Side-chain swaps in a nanobody against a Geodermatophilus polyketide cyclase family protein

The site posed a problem of mixed chemistry: its helices and loops set nonpolar side chains among acids and arginines, so a binder had to cover greasy surface without stranding charged groups. The target was a protein of the polyketide cyclase / dehydrase and lipid transport family from Geodermatophilus amargosae, possibly a single domain of it. All structures and binding effects described here were computed, and none was measured.

Target sequence: MVDAPVDDVWRVLGDFGAMPTCLTAVVDCRLEGGAVGRGPVGAVRAITVRSGAVVRERLLGHDEVRRSVRYEIVGANRFPVRSYRVQAGAWAVTSTGQTFVRLAVDFDADAADEPVAAEMITANYDVLLRDLAAHVTGTPARP

Starting nanobody: QVQLQESGGGLVQAGGSLRLSCAASGNVSSILETGWYRQAPGKEREFVAAIYKRGGLNYADSVKGRFTISRDNAKNTVYLQMNSLKPEDTAVYYCASDFEHYWGQGTQVTVSS

The two are predicted to dock like this:
Amino acid sequence: MVDAPVDDVWRVLGDFGAMPTCLTAVVDCRLEGGAVGRGPVGAVRAITVRSGAVVRERLLGHDEVRRSVRYEIVGANRFPVRSYRVQAGAWAVTSTGQTFVRLAVDFDADAADEPVAAEMITANYDVLLRDLAAHVTGTPARP
Amino acid sequence: QVQLQESGGGLVQAGGSLRLSCAASGNVSSILETGWYRQAPGKEREFVAAIYKRGGLNYADSVKGRFTISRDNAKNTVYLQMNSLKPEDTAVYYCASDFEHYWGQGTQVTVSS
Repeated sequence: MVDAPVDDVWRVLGDFGAMPTCLTAVVDCRLEGGAVGRGPVGAVRAITVRSGAVVRERLLGHDEVRRSVRYEIVGANRFPVRSYRVQAGAWAVTSTGQTFVRLAVDFDADAADEPVAAEMITANYDVLLRDLAAHVTGTPARP
Repeated sequence: QVQLQESGGGLVQAGGSLRLSCAASGNVSSILETGWYRQAPGKEREFVAAIYKRGGLNYADSVKGRFTISRDNAKNTVYLQMNSLKPEDTAVYYCASDFEHYWGQGTQVTVSS
């Protein structure tokens, strides 16, 4: 649950080229190939983190009416997975005026790696949701 | 807020061993992940190993079988045991938590031939 109206949350969550910059660990995010704004489906965002590593993600779908976005990691990543896809969405909670955010992750991994991959992914998105909530509620932003 | 402090670096001969410590303070109950990174002179910082809240472990291929990450929850400390050290392991070693959200100041490890 995020203590903000759904449109405020979605404005950030749905901005494919800019959303990662609300995360403390991210130092830069750019759309490749000169794409701008929210980016067309197929656009790739290059996310640079504080270690200097770059994570690349491709936009698979964007639905303004349902407030959902889908994307996948492309190229190298540190998770022990062969594929990694995310669907993120935001829903208004009418009784409180708050927003429910959900990230559903589909990944493919060797059976021996599935438990640690699930733990890594869960922990990573717990950090993401913490930073997103802080950003939209006006808690101190990153420098 | 979480603060991280590395210790245990130093000079060691090739084939030797060294144990690094990362002591956490502040809001330590909120930590979901602690990892080690290293940066050799003139090179980019690289991932070494991580331990997750539920005990999962992840190692870079270059250190598998030689390095072991572990945790003492009573002391809020994560360790990196480094065995069979090589000159290529020479670097400043950094501990970080919550996927690069918090960083320590680094400790120098020098492996001489």

Numbering runs sequentially along each chain, not by an antibody scheme. Each step made one swap in the template, the best nanobody up to that point.

Step 1. His101Tyr changed a CDR3 residue that lay against target Thr24 and hydrogen-bonded to target Arg130 and, through its backbone, to target Arg50. Predicted binding was weaker, and histidine stayed. Tyrosine kept the Thr24 and Arg50 contacts and reached target Arg142, but made no bond to Arg130. The longer ring may have fitted this spot less well.

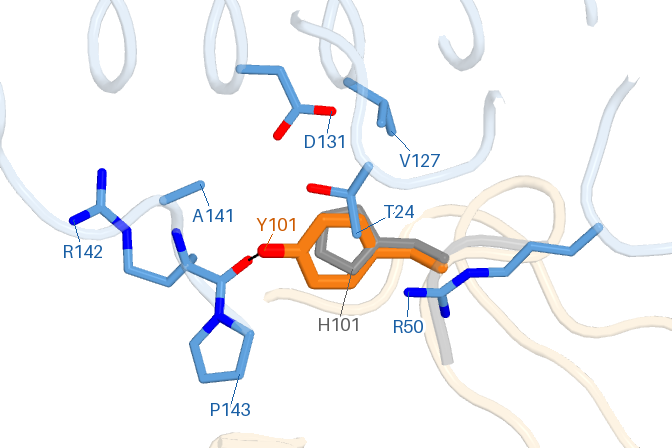
His101Tyr near target Thr24, Arg50 and Arg142, with the old side chain gray, the new one orange and target residues blue. In every panel, a dashed line is a polar contact in that particular model; only those that persist from model to model count as bonds in the text.

Step 2. Asp98Gly removed a CDR3 side chain that touched target Val127 and formed a salt bridge with target Arg130. The swap was predicted to impair binding severely and was dropped. The variant could not be placed reliably on the target. Glycine offers neither charge nor side-chain surface, and it may also have loosened the loop.

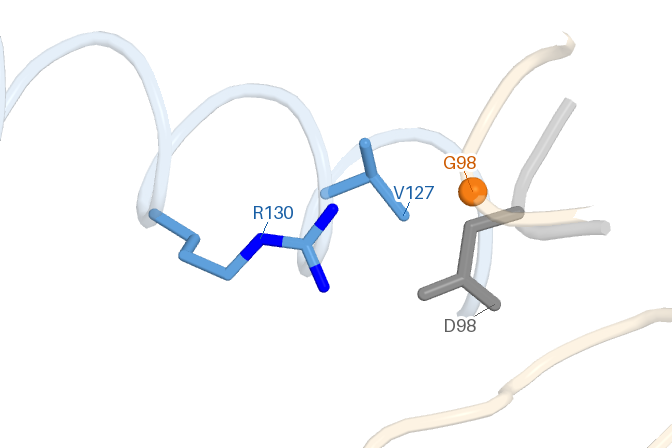
Asp98Gly laid onto the template's pose, beside target Val127 and Arg130.

Step 3. Ala50Trp put a large ring system in CDR2, where alanine only grazed target Arg78. Predicted affinity was far lower, so alanine remained. No trustworthy binding arrangement emerged, which suggested too little room for tryptophan.

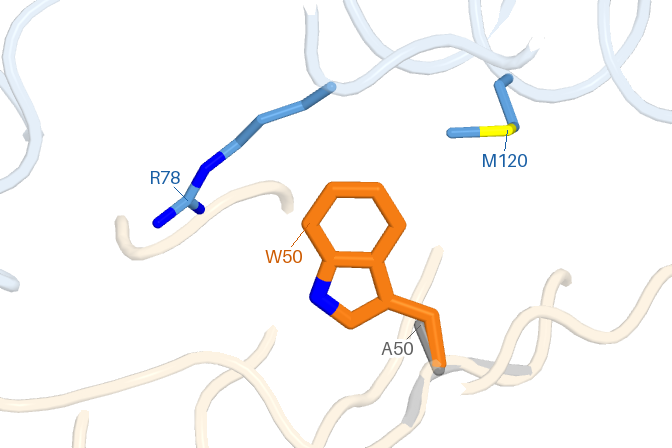
Ala50Trp with target Arg78 and Met120.

Step 4. Ala50Gln tried a flexible, polar side chain at the same slight contact with target Arg78. The modelled interface deteriorated, and the template was unchanged. Glutamine merely brushed target Arg78 and Met120. Binder Tyr52 shifted from target Val116 toward Ala123, and binder His101 gained a hydrogen bond to target Thr24, but binder Glu33 and Phe47 both lost their hold on Arg78. The amide probably disturbed that arginine's surroundings while adding little itself.

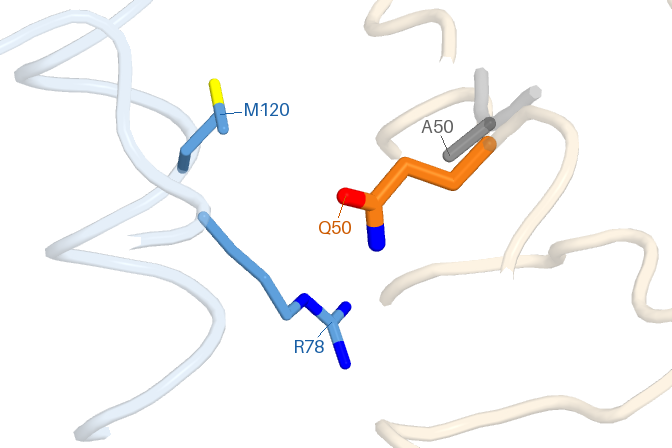
Ala50Gln beside target Arg78 and Met120.

Step 5. Glu33Thr replaced the CDR1 acid that formed a salt bridge with target Arg78. The variant ranked far lower and was set aside. Its position on the target was uncertain. Threonine is short and neutral, so the likely cause was the loss of a charged partner for an arginine that binder Tyr37, Phe47 and Asn58 also engaged.

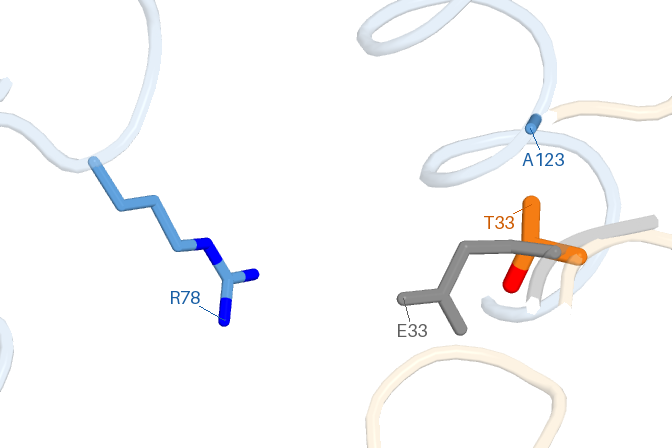
Swap Glu33Thr, shown with target Arg78 and Ala123.

Step 6. His101Ile revisited the histidine that touched target Thr24 and bonded to target Arg50 and Arg130. This swap was predicted to improve binding, and the variant became the template. Isoleucine kept the backbone bond to Arg50 and nestled against target Thr24, Ala25 and Val127. Like tyrosine, it gave up the bond to Arg130, so that bond was evidently dispensable. A compact, branched hydrocarbon seemed to suit this largely nonpolar patch better than either ring.

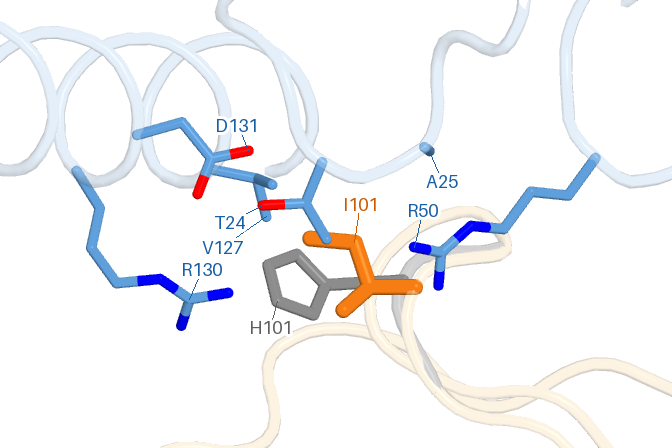
His101Ile among target Thr24, Ala25, Arg50, Val127 and Arg130.

Step 7. Leu32Tyr enlarged a CDR1 residue that skimmed target Ala123, Asp126 and Val127. Predicted affinity was essentially unchanged, and leucine was retained. Tyrosine rested more fully against Asp126 and Val127, and the backbone of binder Ser30 gained a hydrogen bond to target Arg130. The contacts did not explain why these additions brought no benefit.

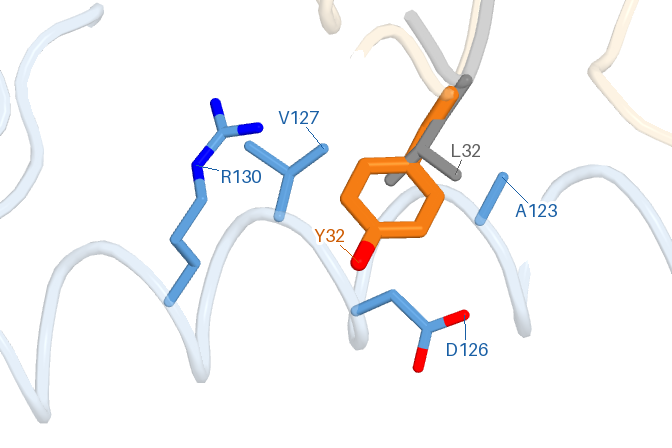
Leu32Tyr next to target Ala123, Asp126, Val127 and Arg130.

Step 8. Arg54Tyr altered a CDR2 residue that lay along target Glu119 and hydrogen-bonded to it through its backbone. The design ranked lower, so arginine stayed. Only the backbone bond survived at this position. Binder Asn27 and Ser30 gained bonds to the backbone of target Pro143, while binder Tyr37 lost its bond to target Arg78 and binder Trp103 left target Arg50. A long, positive side chain was probably the better neighbour for the glutamate.

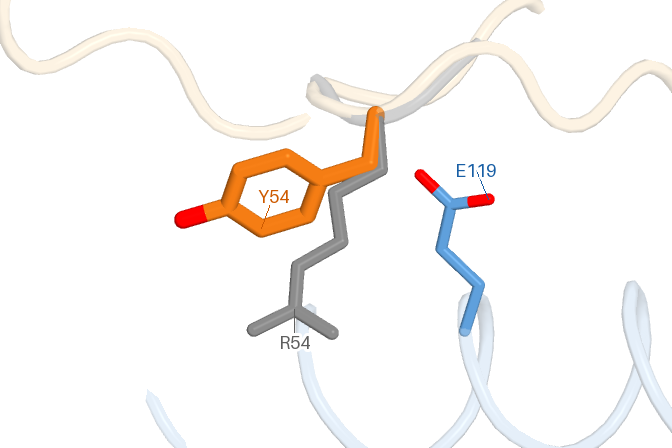
Arg54Tyr and target Glu119.

Step 9. Gly56Leu added a side chain to a CDR2 glycine whose backbone hydrogen-bonded to target Glu119. The modelled interface deteriorated sharply, and the swap was discarded. Leucine touched target Val116 and Glu119, but the backbone bond was gone. Binder Asn58 also parted from target Met120, and binder Asp98 from target Val127. The loop may have needed a close approach, or a backbone shape, that glycine allows most easily.

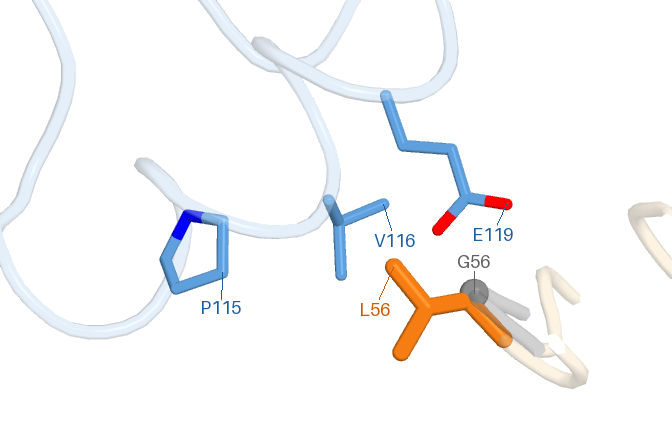
Gly56Leu against target Pro115, Val116 and Glu119.

Step 10. Gly56Lys placed a positive charge on the same glycine, the backbone partner of target Glu119. Predicted binding was much weaker, and glycine was kept. The computation settled on no dependable complex. Any attraction to the nearby acid apparently failed to offset the cost of a side chain here.

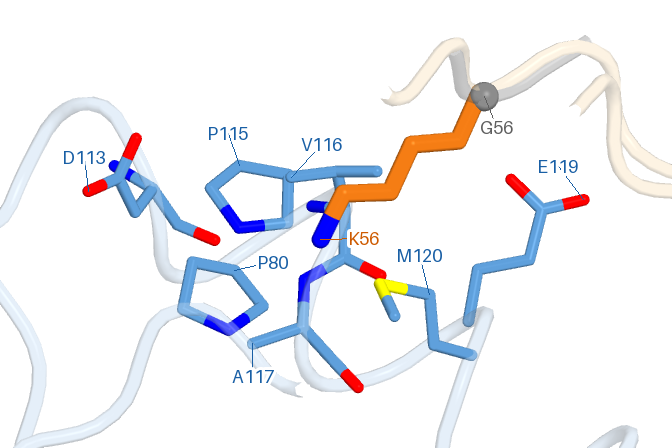
Gly56Lys overlaid on the template's pose, near target Asp113, Val116, Glu119 and Met120.

Step 11. Tyr52Leu trimmed a CDR2 ring that sat against target Glu119 and Met120. Predicted affinity was higher, and the swap joined Ile101 in the template. Leucine held both contacts, while binder Asn58 reached target Pro80 and binder Phe99 reached Met120. The smaller nonpolar group may have let its neighbours close in around the methionine.

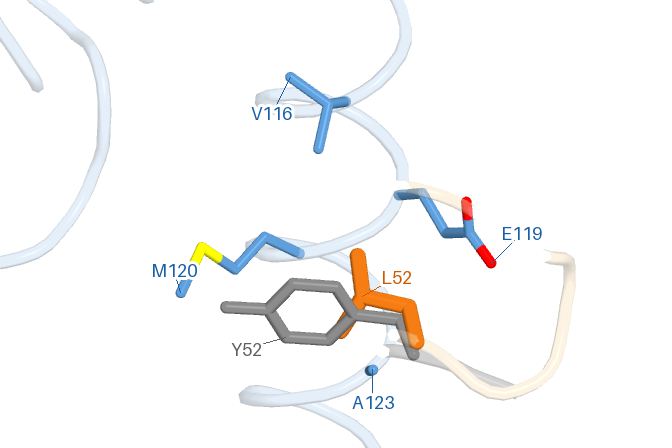
Tyr52Leu facing target Val116, Glu119, Met120 and Ala123.

Step 12. Leu52Asn exchanged that leucine, in contact with target Glu119 and Met120, for a polar residue of similar size. Binding was predicted to be greatly impaired, and leucine remained. No reliable docking geometry was found. Smaller size alone thus seemed insufficient, probably because an amide is a poor cover for methionine.

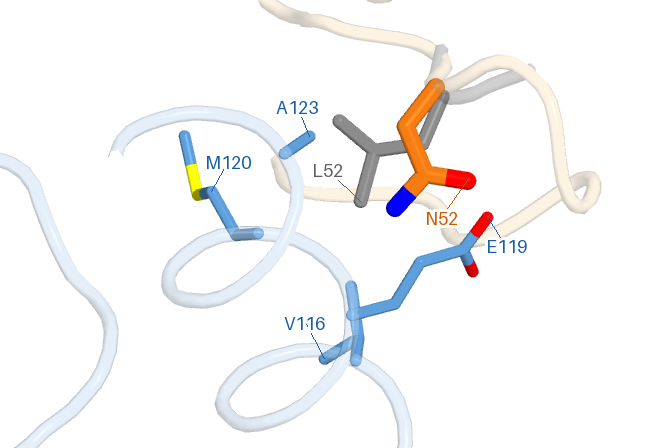
Leu52Asn superimposed on the template's pose, with target Val116, Glu119, Met120 and Ala123.

Step 13. Gly56Glu introduced an acid where the glycine backbone bonded to target Glu119. The result ranked far below the template and was not kept. Its placement on the target was again in doubt. Repulsion from Glu119 may have contributed, but nonpolar, positive and negative replacements had all fared badly, which pointed to a need for glycine itself.

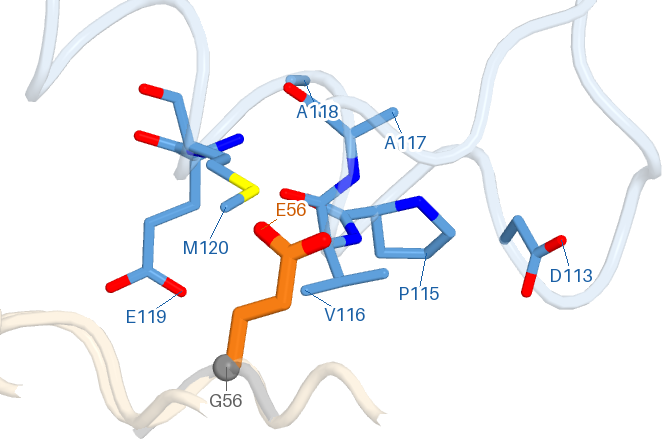
Gly56Glu set onto the template's pose, near target Asp113, Pro115, Val116 and Glu119.

Step 14. Asn27Tyr changed a CDR1 residue that, in the current template, hydrogen-bonded to the backbone of target Pro143. The modelled interface improved, and the swap was carried forward. Tyrosine lay against the proline instead, and binder Ile101 and Tyr102 both met target Arg142, although binder Asp98 lost its salt bridge with target Arg130. Aromatic rings pair well with proline, and the wider contact with the target's tail plausibly outweighed the lost polar bonds.

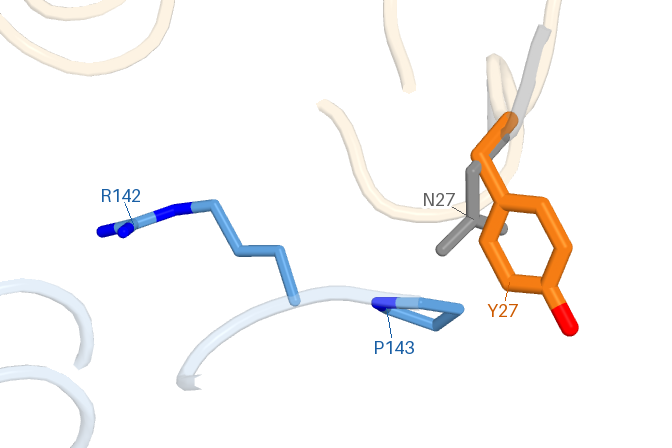
Asn27Tyr alongside target Arg142 and Pro143.

Step 15. Leu52Tyr restored the original ring in place of the leucine touching target Glu119 and Met120. Predicted affinity fell steeply, so leucine stayed. Tyrosine added a contact with target Val116, binder Leu32 met target Asp126, binder Gly55 bonded to Glu119, and the salt bridge from binder Asp98 to target Arg130 returned. However, binder Phe99 lost Met120, and binder Ile101 and Tyr102 lost target Arg142. In line with step 11, the ring seemed to hinder the close fit of CDR3.

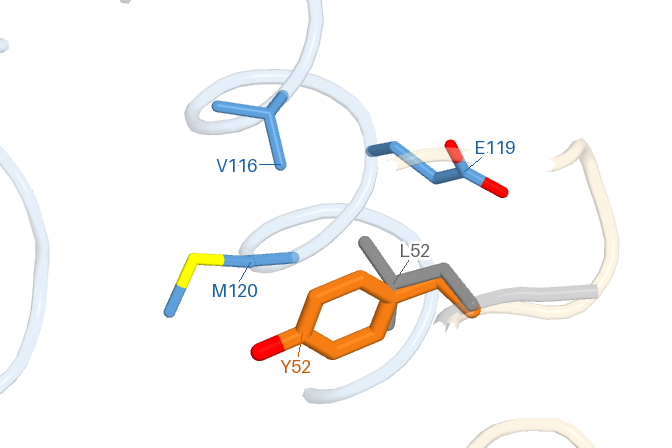
Leu52Tyr with target Val116, Glu119 and Met120.

Step 16. Ala50Ser added a hydroxyl to the alanine at the fringe of target Arg78. Predicted binding was weaker, and the template stood. Serine made only glancing contact with target Arg78 and Met120, and binder Phe99 lost its contact with Arg78. Even a small polar group appeared unwelcome, perhaps because it found no bonding partner on the target.

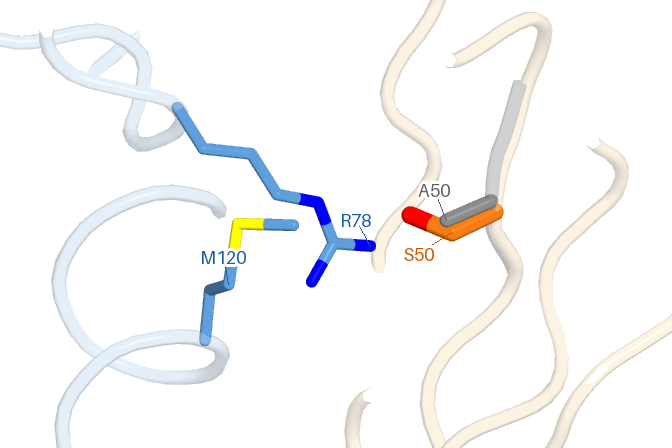
Ala50Ser near target Arg78 and Met120.

Step 17. Ala50Phe gave the same alanine, in faint contact with target Arg78, a nonpolar ring. The variant ranked much lower and was dropped. Phenylalanine reached target Val116 and Met120, but binder Asn58 lost Met120, binder Phe99 lost Arg78, and binder Ile101 lost target Arg142. The ring probably made its contacts by displacing its neighbours, consistent with the crowding inferred for tryptophan.

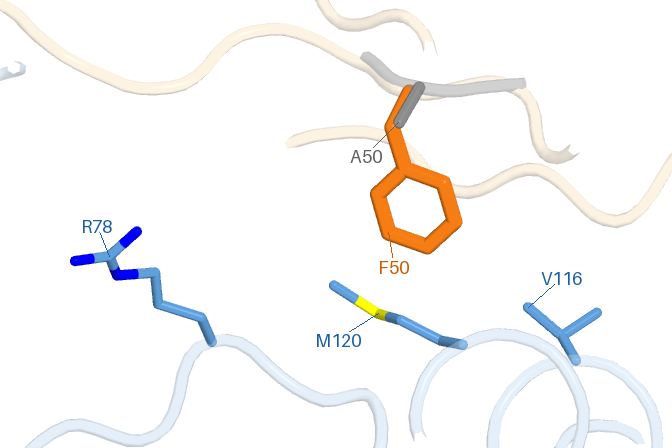
Ala50Phe among target Arg78, Val116 and Met120.

The best design carried Asn27Tyr + Tyr52Leu + His101Ile. It ranked far higher than the starting nanobody, and its interface was predicted with confidence.

Final nanobody: QVQLQESGGGLVQAGGSLRLSCAASGYVSSILETGWYRQAPGKEREFVAAILKRGGLNYADSVKGRFTISRDNAKNTVYLQMNSLKPEDTAVYYCASDFEIYWGQGTQVTVSS

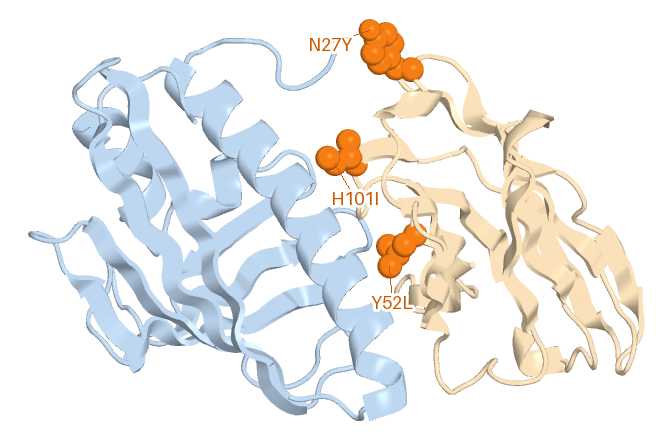
The final complex, with the target pale blue, the binder pale orange and the side chains that differ from the start as orange spheres.

The predictions favored a binder that surrounded target Arg78, with an acid at binder position 33 and with Phe47, Asn58 and Phe99 close by. Along the target helix bearing Glu119 and Met120, they favored a medium aliphatic residue at binder position 52, arginine at 54 and glycine at 56. A branched nonpolar residue at binder position 101 suited target Thr24 and Ala25, and an aromatic at 27 suited target Pro143, though that proline ends the sequence used and might sit differently in a longer chain. Binder Asp98 was much preferred to glycine, even though its salt bridge was absent from the final model. Binder Tyr37, Arg45, Glu100 and Trp103 covered the target stretch from Val49 to Ser51, but were never varied.

The changes to avoid, by these predictions, were larger or polar replacements for binder Ala50, a side chain at 56, a short neutral residue at 33, an amide at 52, and tyrosine at 52, 54 or 101. Binder position 32 accepted leucine or tyrosine equally. A new contact counted for little when it came at the expense of the fit around target Arg78 and Met120.